# Designing a minibinder against a pyridoxamine 5'-phosphate oxidase domain

The surface this binder covers spans helices, strands and loops, mixing hydrophobic and charged side chains. It belongs to the target, a pyridoxamine 5'-phosphate oxidase N-terminal domain-containing protein from a Deltaproteobacteria bacterium. All structures and outcomes here are computed, not measured.

Target: MDLRRLTQETSRLPDSARRVPPNSISREVLESADLCTFNWNTQEGWPMGTTVAFQWIDEKIWFSMDRSEARVRAIRRDPRVSVVMRAPGKSMTLKGRCDFAEDLETRRVVYRATAEKVARLTDGTLAANDYAQHLEGKGSVVFEVIPEKWIAYDGGDGSVSTSPPSIP

Starting 87-residue binder: MTALEAFKLLVREEGGKDEEYRRFLAKVARKYGKKVVRRAKASGSDYSDDELDEGFDEFDALLDKWVAGEIDTDQLEEALDAIDALS

Structure prediction before any mutation:
Amino acid sequence: MDLRRLTQETSRLPDSARRVPPNSISREVLESADLCTFNWNTQEGWPMGTTVAFQWIDEKIWFSMDRSEARVRAIRRDPRVSVVMRAPGKSMTLKGRCDFAEDLETRRVVYRATAEKVARLTDGTLAANDYAQHLEGKGSVVFEVIPEKWIAYDGGDGSVSTSPPSIP
Amino acid sequence: MTALEAFKLLVREEGGKDEEYRRFLAKVARKYGKKVVRRAKASGSDYSDDELDEGFDEFDALLDKWVAGEIDTDQLEEALDAIDALS
């Protein structure tokens, strides 16, 4: 198998869709948090949000959701979202746009990672293999949030840092 | 966050979608309740084995009602707290 060809065939966005890397505090939060608040726009323009698991894999933030949900229809209509996370003494807000992954390889990676996190959070009561099979059997959608801005807060000194950096 | 708190969040997030999803979560909850009762019997609970079995049967019946839509998710969370208190 030609890995370059596979990578090209599974790409979701061209490189010209700029990805803003997380600042250091945002990266700390991403690496320590399990859950986030995922926020989207309703058709009427209300900000809505729910607590969900996310997966931070290969410098991308991934989600899996049931394809029949109103929030999935909402992000297909308007892909702009925000994601809020916390870690001890720190928080992060991400602004970005949803991009769906249609290839089975990417979807299975995200299903497995999601199921493993939920299994750990439920102390093994929910078996990872069972949940991963459930997500695949339901055809849950998988998408990433392409980051446009990271806003990090450090409760220790009250500072705010951003990526891209703000003009001083 | 405890495992029970994590499961409650999953139930709240996923339990309103459809009956098939509720059946999946109820199966998981039933396994949890069996684990609690089994541990309580093994560790010398304040409850008798018969009382523990009765507590599980009540929990199991509430799971069936929740799957059928006869009780809501708030009532399911109360049932989860009640079964967890047996441990």

Each round makes substitutions in the incumbent, the best binder so far, which changes only when beaten.

## Round 1

Q: In helix 1, binder Leu10 grazes target Val118, Leu126 and Tyr131, while binder Lys17 salt-bridges target Glu69. Would Leu10Phe with Lys17Glu leave predicted binding unaffected?

A: No, it drops, and no reliable pose emerges. Added bulk or reversed charge could be responsible; the two are not separated.

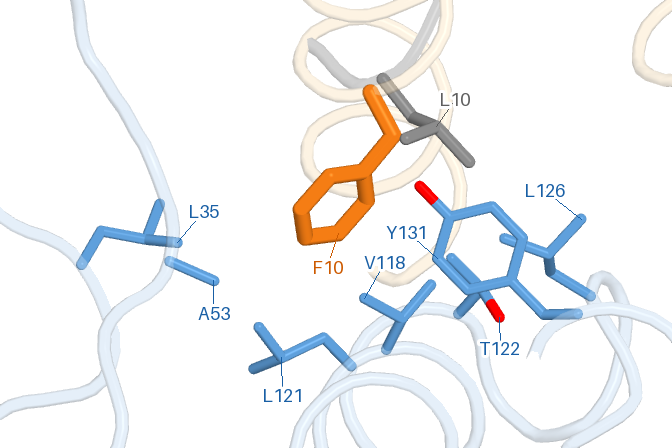
Leu10Phe near target Val118, Leu126 and Tyr131, with the old side chain gray, the new orange and target residues blue. These views use one predicted model apiece and draw its polar contacts as dashes; the discussion ignores those that don't recur across predictions.

## Round 2

Q: Binder Ala3, in helix 1, rests against target Thr122. Where does Ala3Met stand in predicted binding?

A: Behind the incumbent, with its placement uncertain. Methionine may be too long for this spot.

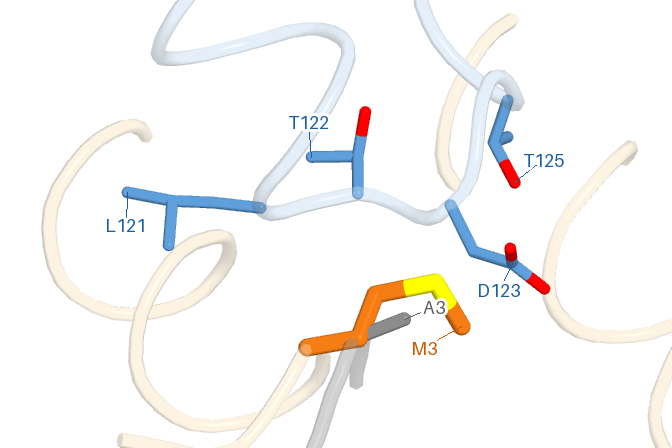
Ala3Met near target Thr122 and Asp123.

## Round 3

Q: Binder Glu14, in helix 1, just brushes target Tyr131. True or false: Glu14Tyr strengthens predicted binding.

A: False; it weakens. Without a dependable pose, the cause is unclear.

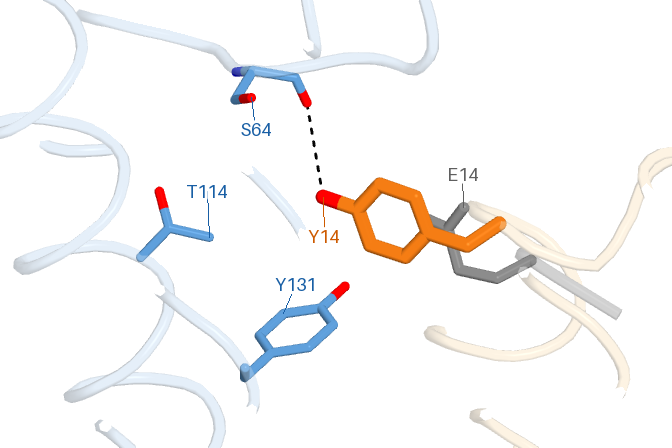
Glu14Tyr near target Ser64, Thr114 and Tyr131.

## Round 4

Q: Binder Phe24, in helix 2, lies against target Leu126, Asp130, Tyr131 and His134. Is Phe24Tyr predicted to enhance affinity, reduce it or be neutral?

A: Enhance it, so Tyr24 joins the incumbent. Its hydroxyl hydrogen-bonds to target Asp130, a plausible source of the gain. Binder Leu10 also settles against target Val118 and Leu126, though binder Asp18 loses its salt bridge to target Lys138.

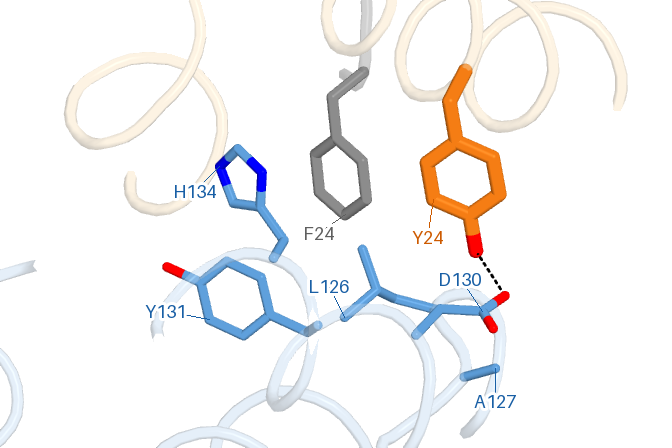
Phe24Tyr near target Leu126, Asp130, Tyr131 and His134.

## Round 5

Q: Binder Glu14 now hydrogen-bonds to target Tyr131 and His134 and salt-bridges target Lys138. Would Glu14Leu leave predicted binding unchanged?

A: No, it falls sharply, with no reliable pose. Leucine can make none of those polar bonds, which probably explains the loss.

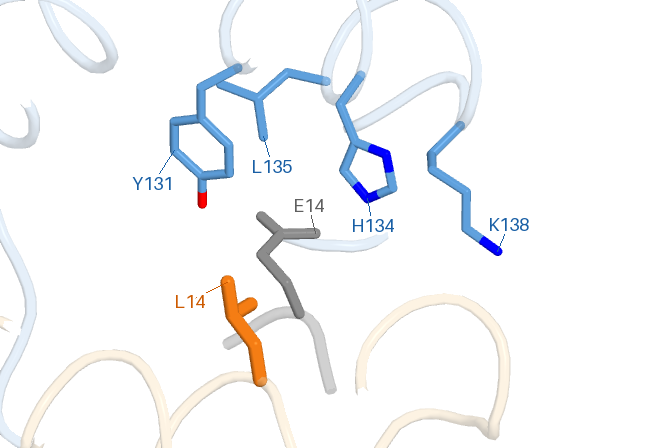
Glu14Leu near target Tyr131, His134 and Lys138.

## Round 6

Q: Binder Lys17 leans on target Asp66. Where does Lys17Arg stand in predicted binding?

A: Far behind the incumbent, and its position is uncertain. The charge is preserved, so arginine's broader tip may be the difficulty.

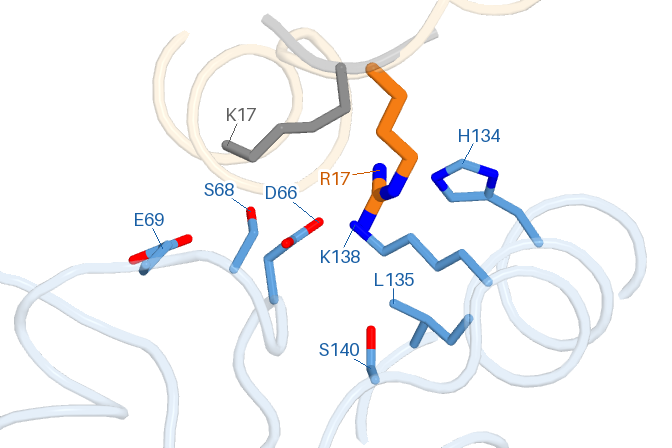
Lys17Arg, overlaid on the earlier design's pose, near target Asp66, Ser68 and Glu69.

## Round 7

Q: Binder Tyr32, in helix 2, has no lasting target contact. True or false: Tyr32Gln strengthens predicted binding.

A: True, and greatly; Gln32 is carried forward. It hydrogen-bonds to target Asp123 and Thr125, and binder Lys35 also gains a bond to that threonine. A flexible amide, both donor and acceptor, seems to suit this polar loop better than a rigid ring.

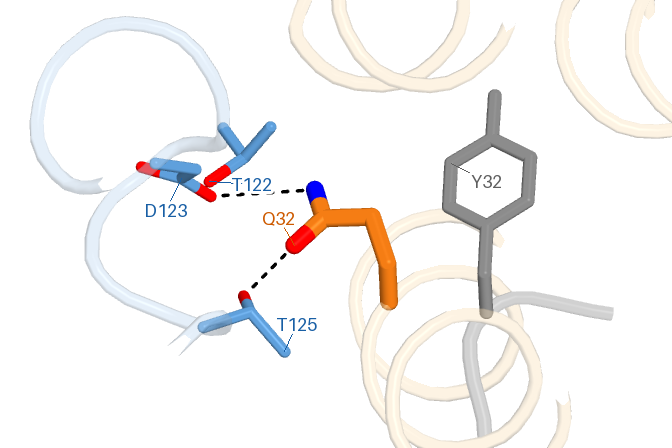
Tyr32Gln near target Asp123 and Thr125.

## Round 8

Q: Binder Lys17 now only skims target Ser68. Categorise Lys17Arg in this incumbent: predicted to be affinity-enhancing, reducing or neutral?

A: Strongly reducing, again without a trustworthy pose. Lysine's faint contact does not explain so large a loss.

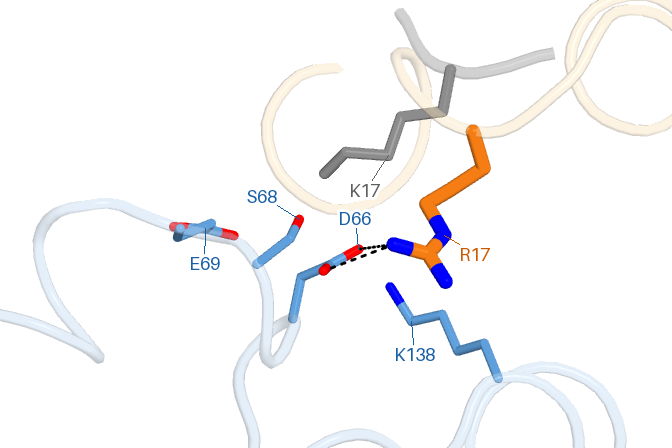
Lys17Arg near target Asp66, Ser68 and Glu69.

## Round 9

Q: Binder Glu14 retains its bonds to target Tyr131, His134 and Lys138. Would Glu14Tyr leave predicted binding unaffected here?

A: No, it drops steeply, and no clear pose forms. Tyrosine is bulkier and uncharged, so it probably cannot stand in for the carboxylate.

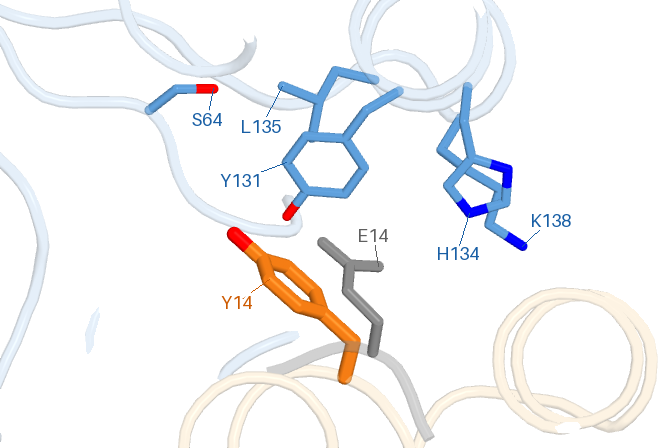
Glu14Tyr near target Tyr131, His134 and Lys138.

## Round 10

Q: With binder Glu14 holding those same three partners, where does Glu14His stand in predicted binding?

A: Far behind the incumbent. His14 only grazes target Tyr131, and the hydrogen bonds and salt bridge are gone. Together with leucine and tyrosine, this suggests that glutamate's charge and reach both matter.

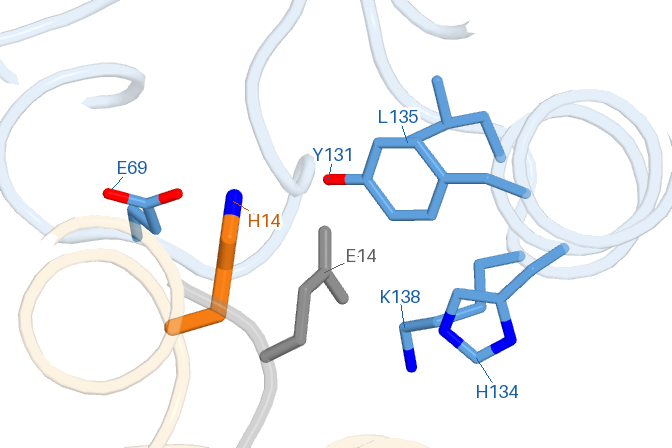
Glu14His near target Tyr131, His134 and Lys138.

## Round 11

Q: Binder Tyr21, in helix 2, sits against target His134. True or false: Tyr21Leu strengthens predicted binding.

A: False; it becomes much weaker, with no reliable pose. A purely hydrophobic side chain may be ill suited to this polar neighbourhood.

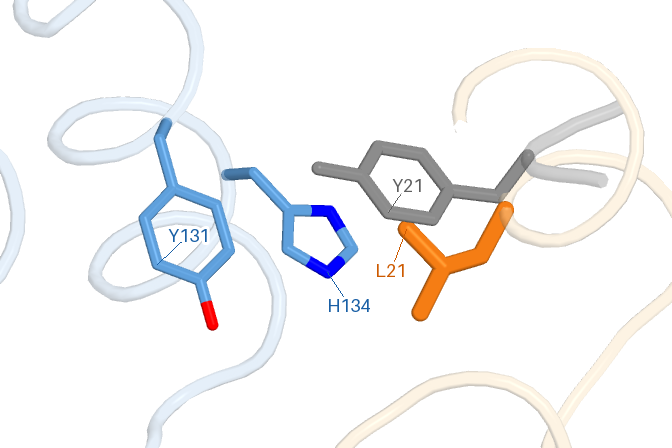
Tyr21Leu near target Tyr131 and His134.

## Round 12

Q: Binder Leu10 nestles among target Val118, Leu126 and Tyr131. Is Leu10Ile predicted to enhance affinity, reduce it or be neutral?

A: Reduce it. Ile10 touches the same three residues, but binder Ala3 and Gln32 lose interactions with target Asp123. Branching closer to the backbone may nudge the helix.

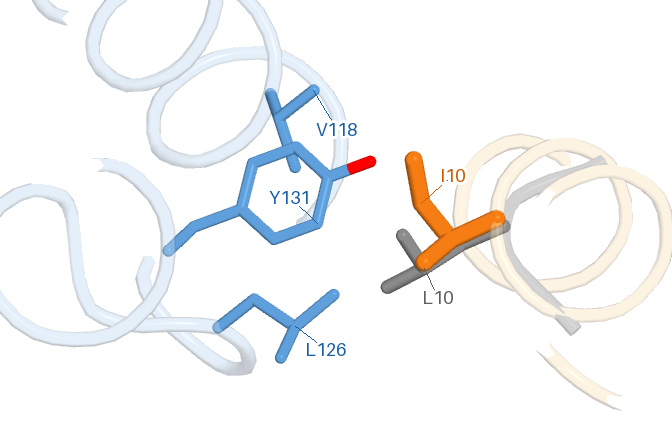
Leu10Ile near target Val118, Leu126 and Tyr131.

## Round 13

Q: Binder Lys35, in helix 2, salt-bridges target Asp123 and hydrogen-bonds to its backbone and to target Thr125. Would Lys35Tyr leave predicted binding intact?

A: No, it falls a long way. Tyr35 finds no stable partner, suggesting that this acidic loop favors a flexible, positively charged side chain.

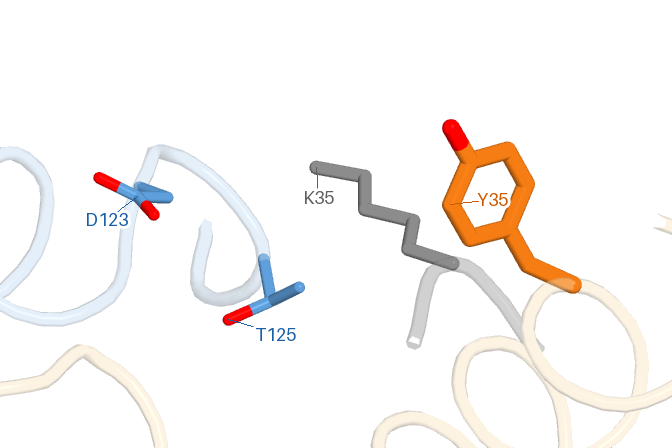
Lys35Tyr near target Asp123 and Thr125.

## Round 14

Q: Binder Val28, in helix 2, presses against target Thr125 and Leu126. Where does Val28Ser stand in predicted binding?

A: Behind the incumbent. Ser28 keeps both contacts and hydrogen-bonds to the backbone of target Thr125, but binder Gln32 and Lys35 lose their bonds to that residue. One new bond apparently cannot repay those losses and the smaller hydrophobic surface.

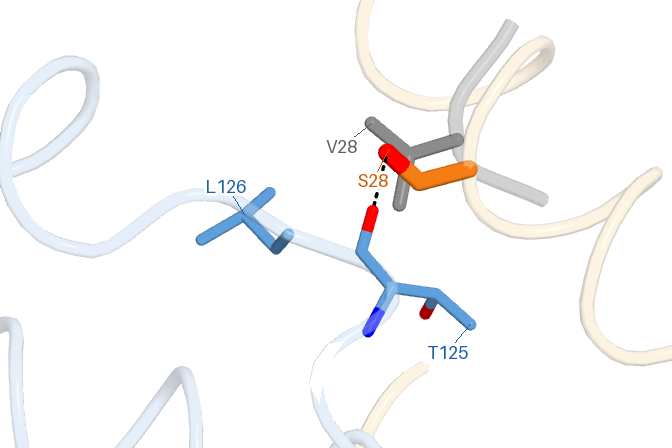
Val28Ser near target Thr125 and Leu126.

## Round 15

Q: Binder Gln32 hydrogen-bonds to target Asp123 and Thr125, while binder Gln75, in helix 4, has no lasting target contact. True or false: Gln32Tyr with Gln75Glu strengthens predicted binding.

A: False; it weakens greatly. Neither new residue holds on to the target. Round 7 points to the loss of Gln32 as the likely cause, although Glu75 is not tested alone.

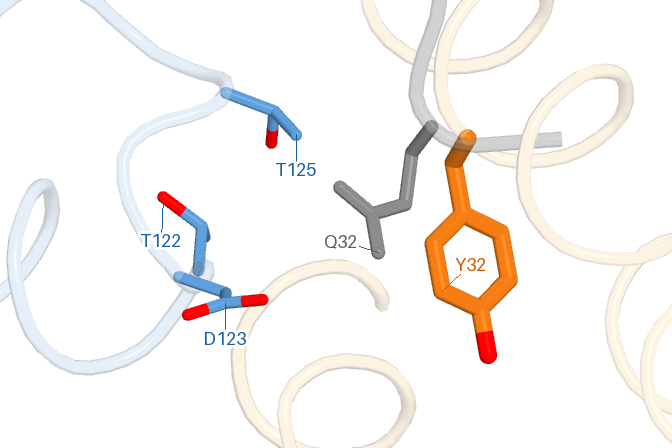
Gln32Tyr near target Asp123 and Thr125.

## Round 16

Q: Binder Tyr21 touches target His134, while binder Tyr24 contacts target Leu126 and hydrogen-bonds to target Asp130. Categorise Tyr21Asn with Tyr24Phe: predicted to be affinity-enhancing, reducing or neutral?

A: Enhancing, and both enter the incumbent. Asn21 hydrogen-bonds to target Asp66, His134 and Lys138, while Phe24 lies against target Leu126, Asp130, Tyr131 and His134. The new polar bonds may outweigh the lost hydroxyl, but neither substitution can be credited alone.

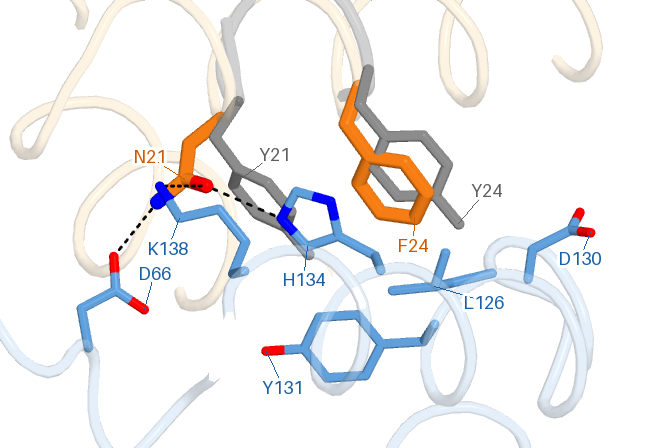
Tyr21Asn and Tyr24Phe, with the old binder overlaid on the new pose, near target Asp66, Asp130, His134 and Lys138.

## Round 17

Q: Binder Ala3 touches target Thr122 and Asp123, while binder Lys17 salt-bridges target Glu69 near Asp66 and Arg71. Would Ala3His with Lys17Glu leave predicted binding unaffected?

A: No, it drops sharply, and the binder shifts. His3 has no stable contact, and Glu17 makes only a backbone hydrogen bond with target Ser68. Crowding at position 3 or repulsion from the target's acids could each contribute.

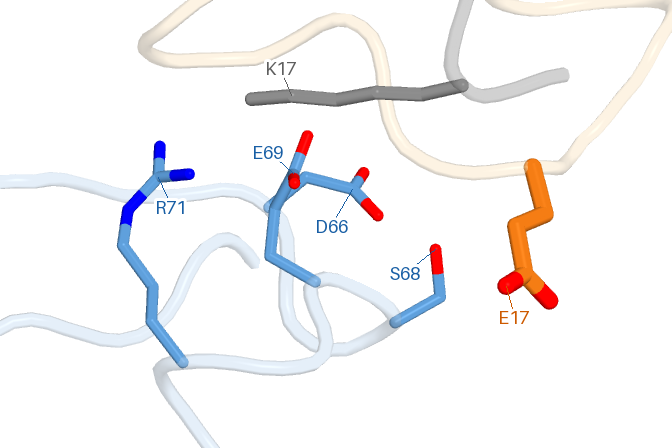
Lys17Glu near target Asp66, Ser68, Glu69 and Arg71.

## The final design

The best design comes from round 16 and differs from the start by Tyr21Asn and Tyr32Gln, with position 24 back to phenylalanine. It is predicted to bind far better than the start, and its interface is modelled with confidence.

Final binder: MTALEAFKLLVREEGGKDEENRRFLAKVARKQGKKVVRRAKASGSDYSDDELDEGFDEFDALLDKWVAGEIDTDQLEEALDAIDALS

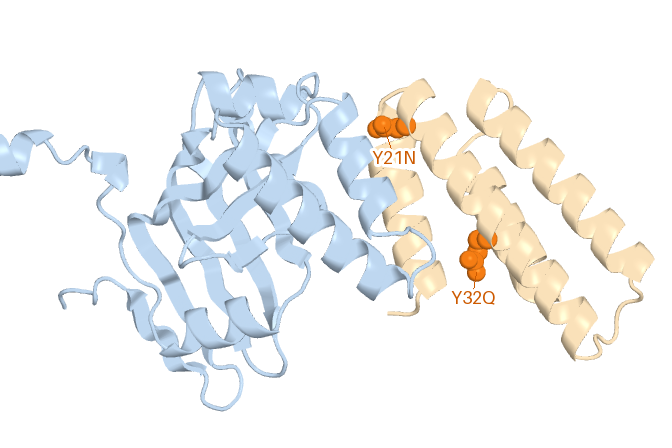
The final complex, with the target pale blue, the binder pale orange and side chains that differ from the start as orange spheres.

## What this target wants

The predictions favor hydrophobic packing around target Leu126, supplied by binder Leu10, Val28 and an aromatic ring at position 24. Tyrosine does better there alongside binder Tyr21, while phenylalanine serves alongside Asn21. A small binder Ala3 suits target Thr122.

Around that patch they favor polar side chains: binder Asn21 toward target Asp66, His134 and Lys138, binder Lys17 toward target Glu69, and binder Gln32 and Lys35 toward the target's Asp123–Thr125 loop. Binder Glu14 beats every replacement tried. The bonds of Glu14, Gln32 and Lys35 seen in earlier rounds are absent from the final model, however, so their exact roles remain uncertain.

On the binder, the predictions argue against isoleucine at 10, arginine at 17, leucine at 21, serine at 28, tyrosine at 32 or 35, and added bulk at 3. Glutamate at 17 also looks unpromising, though it appears only in paired substitutions.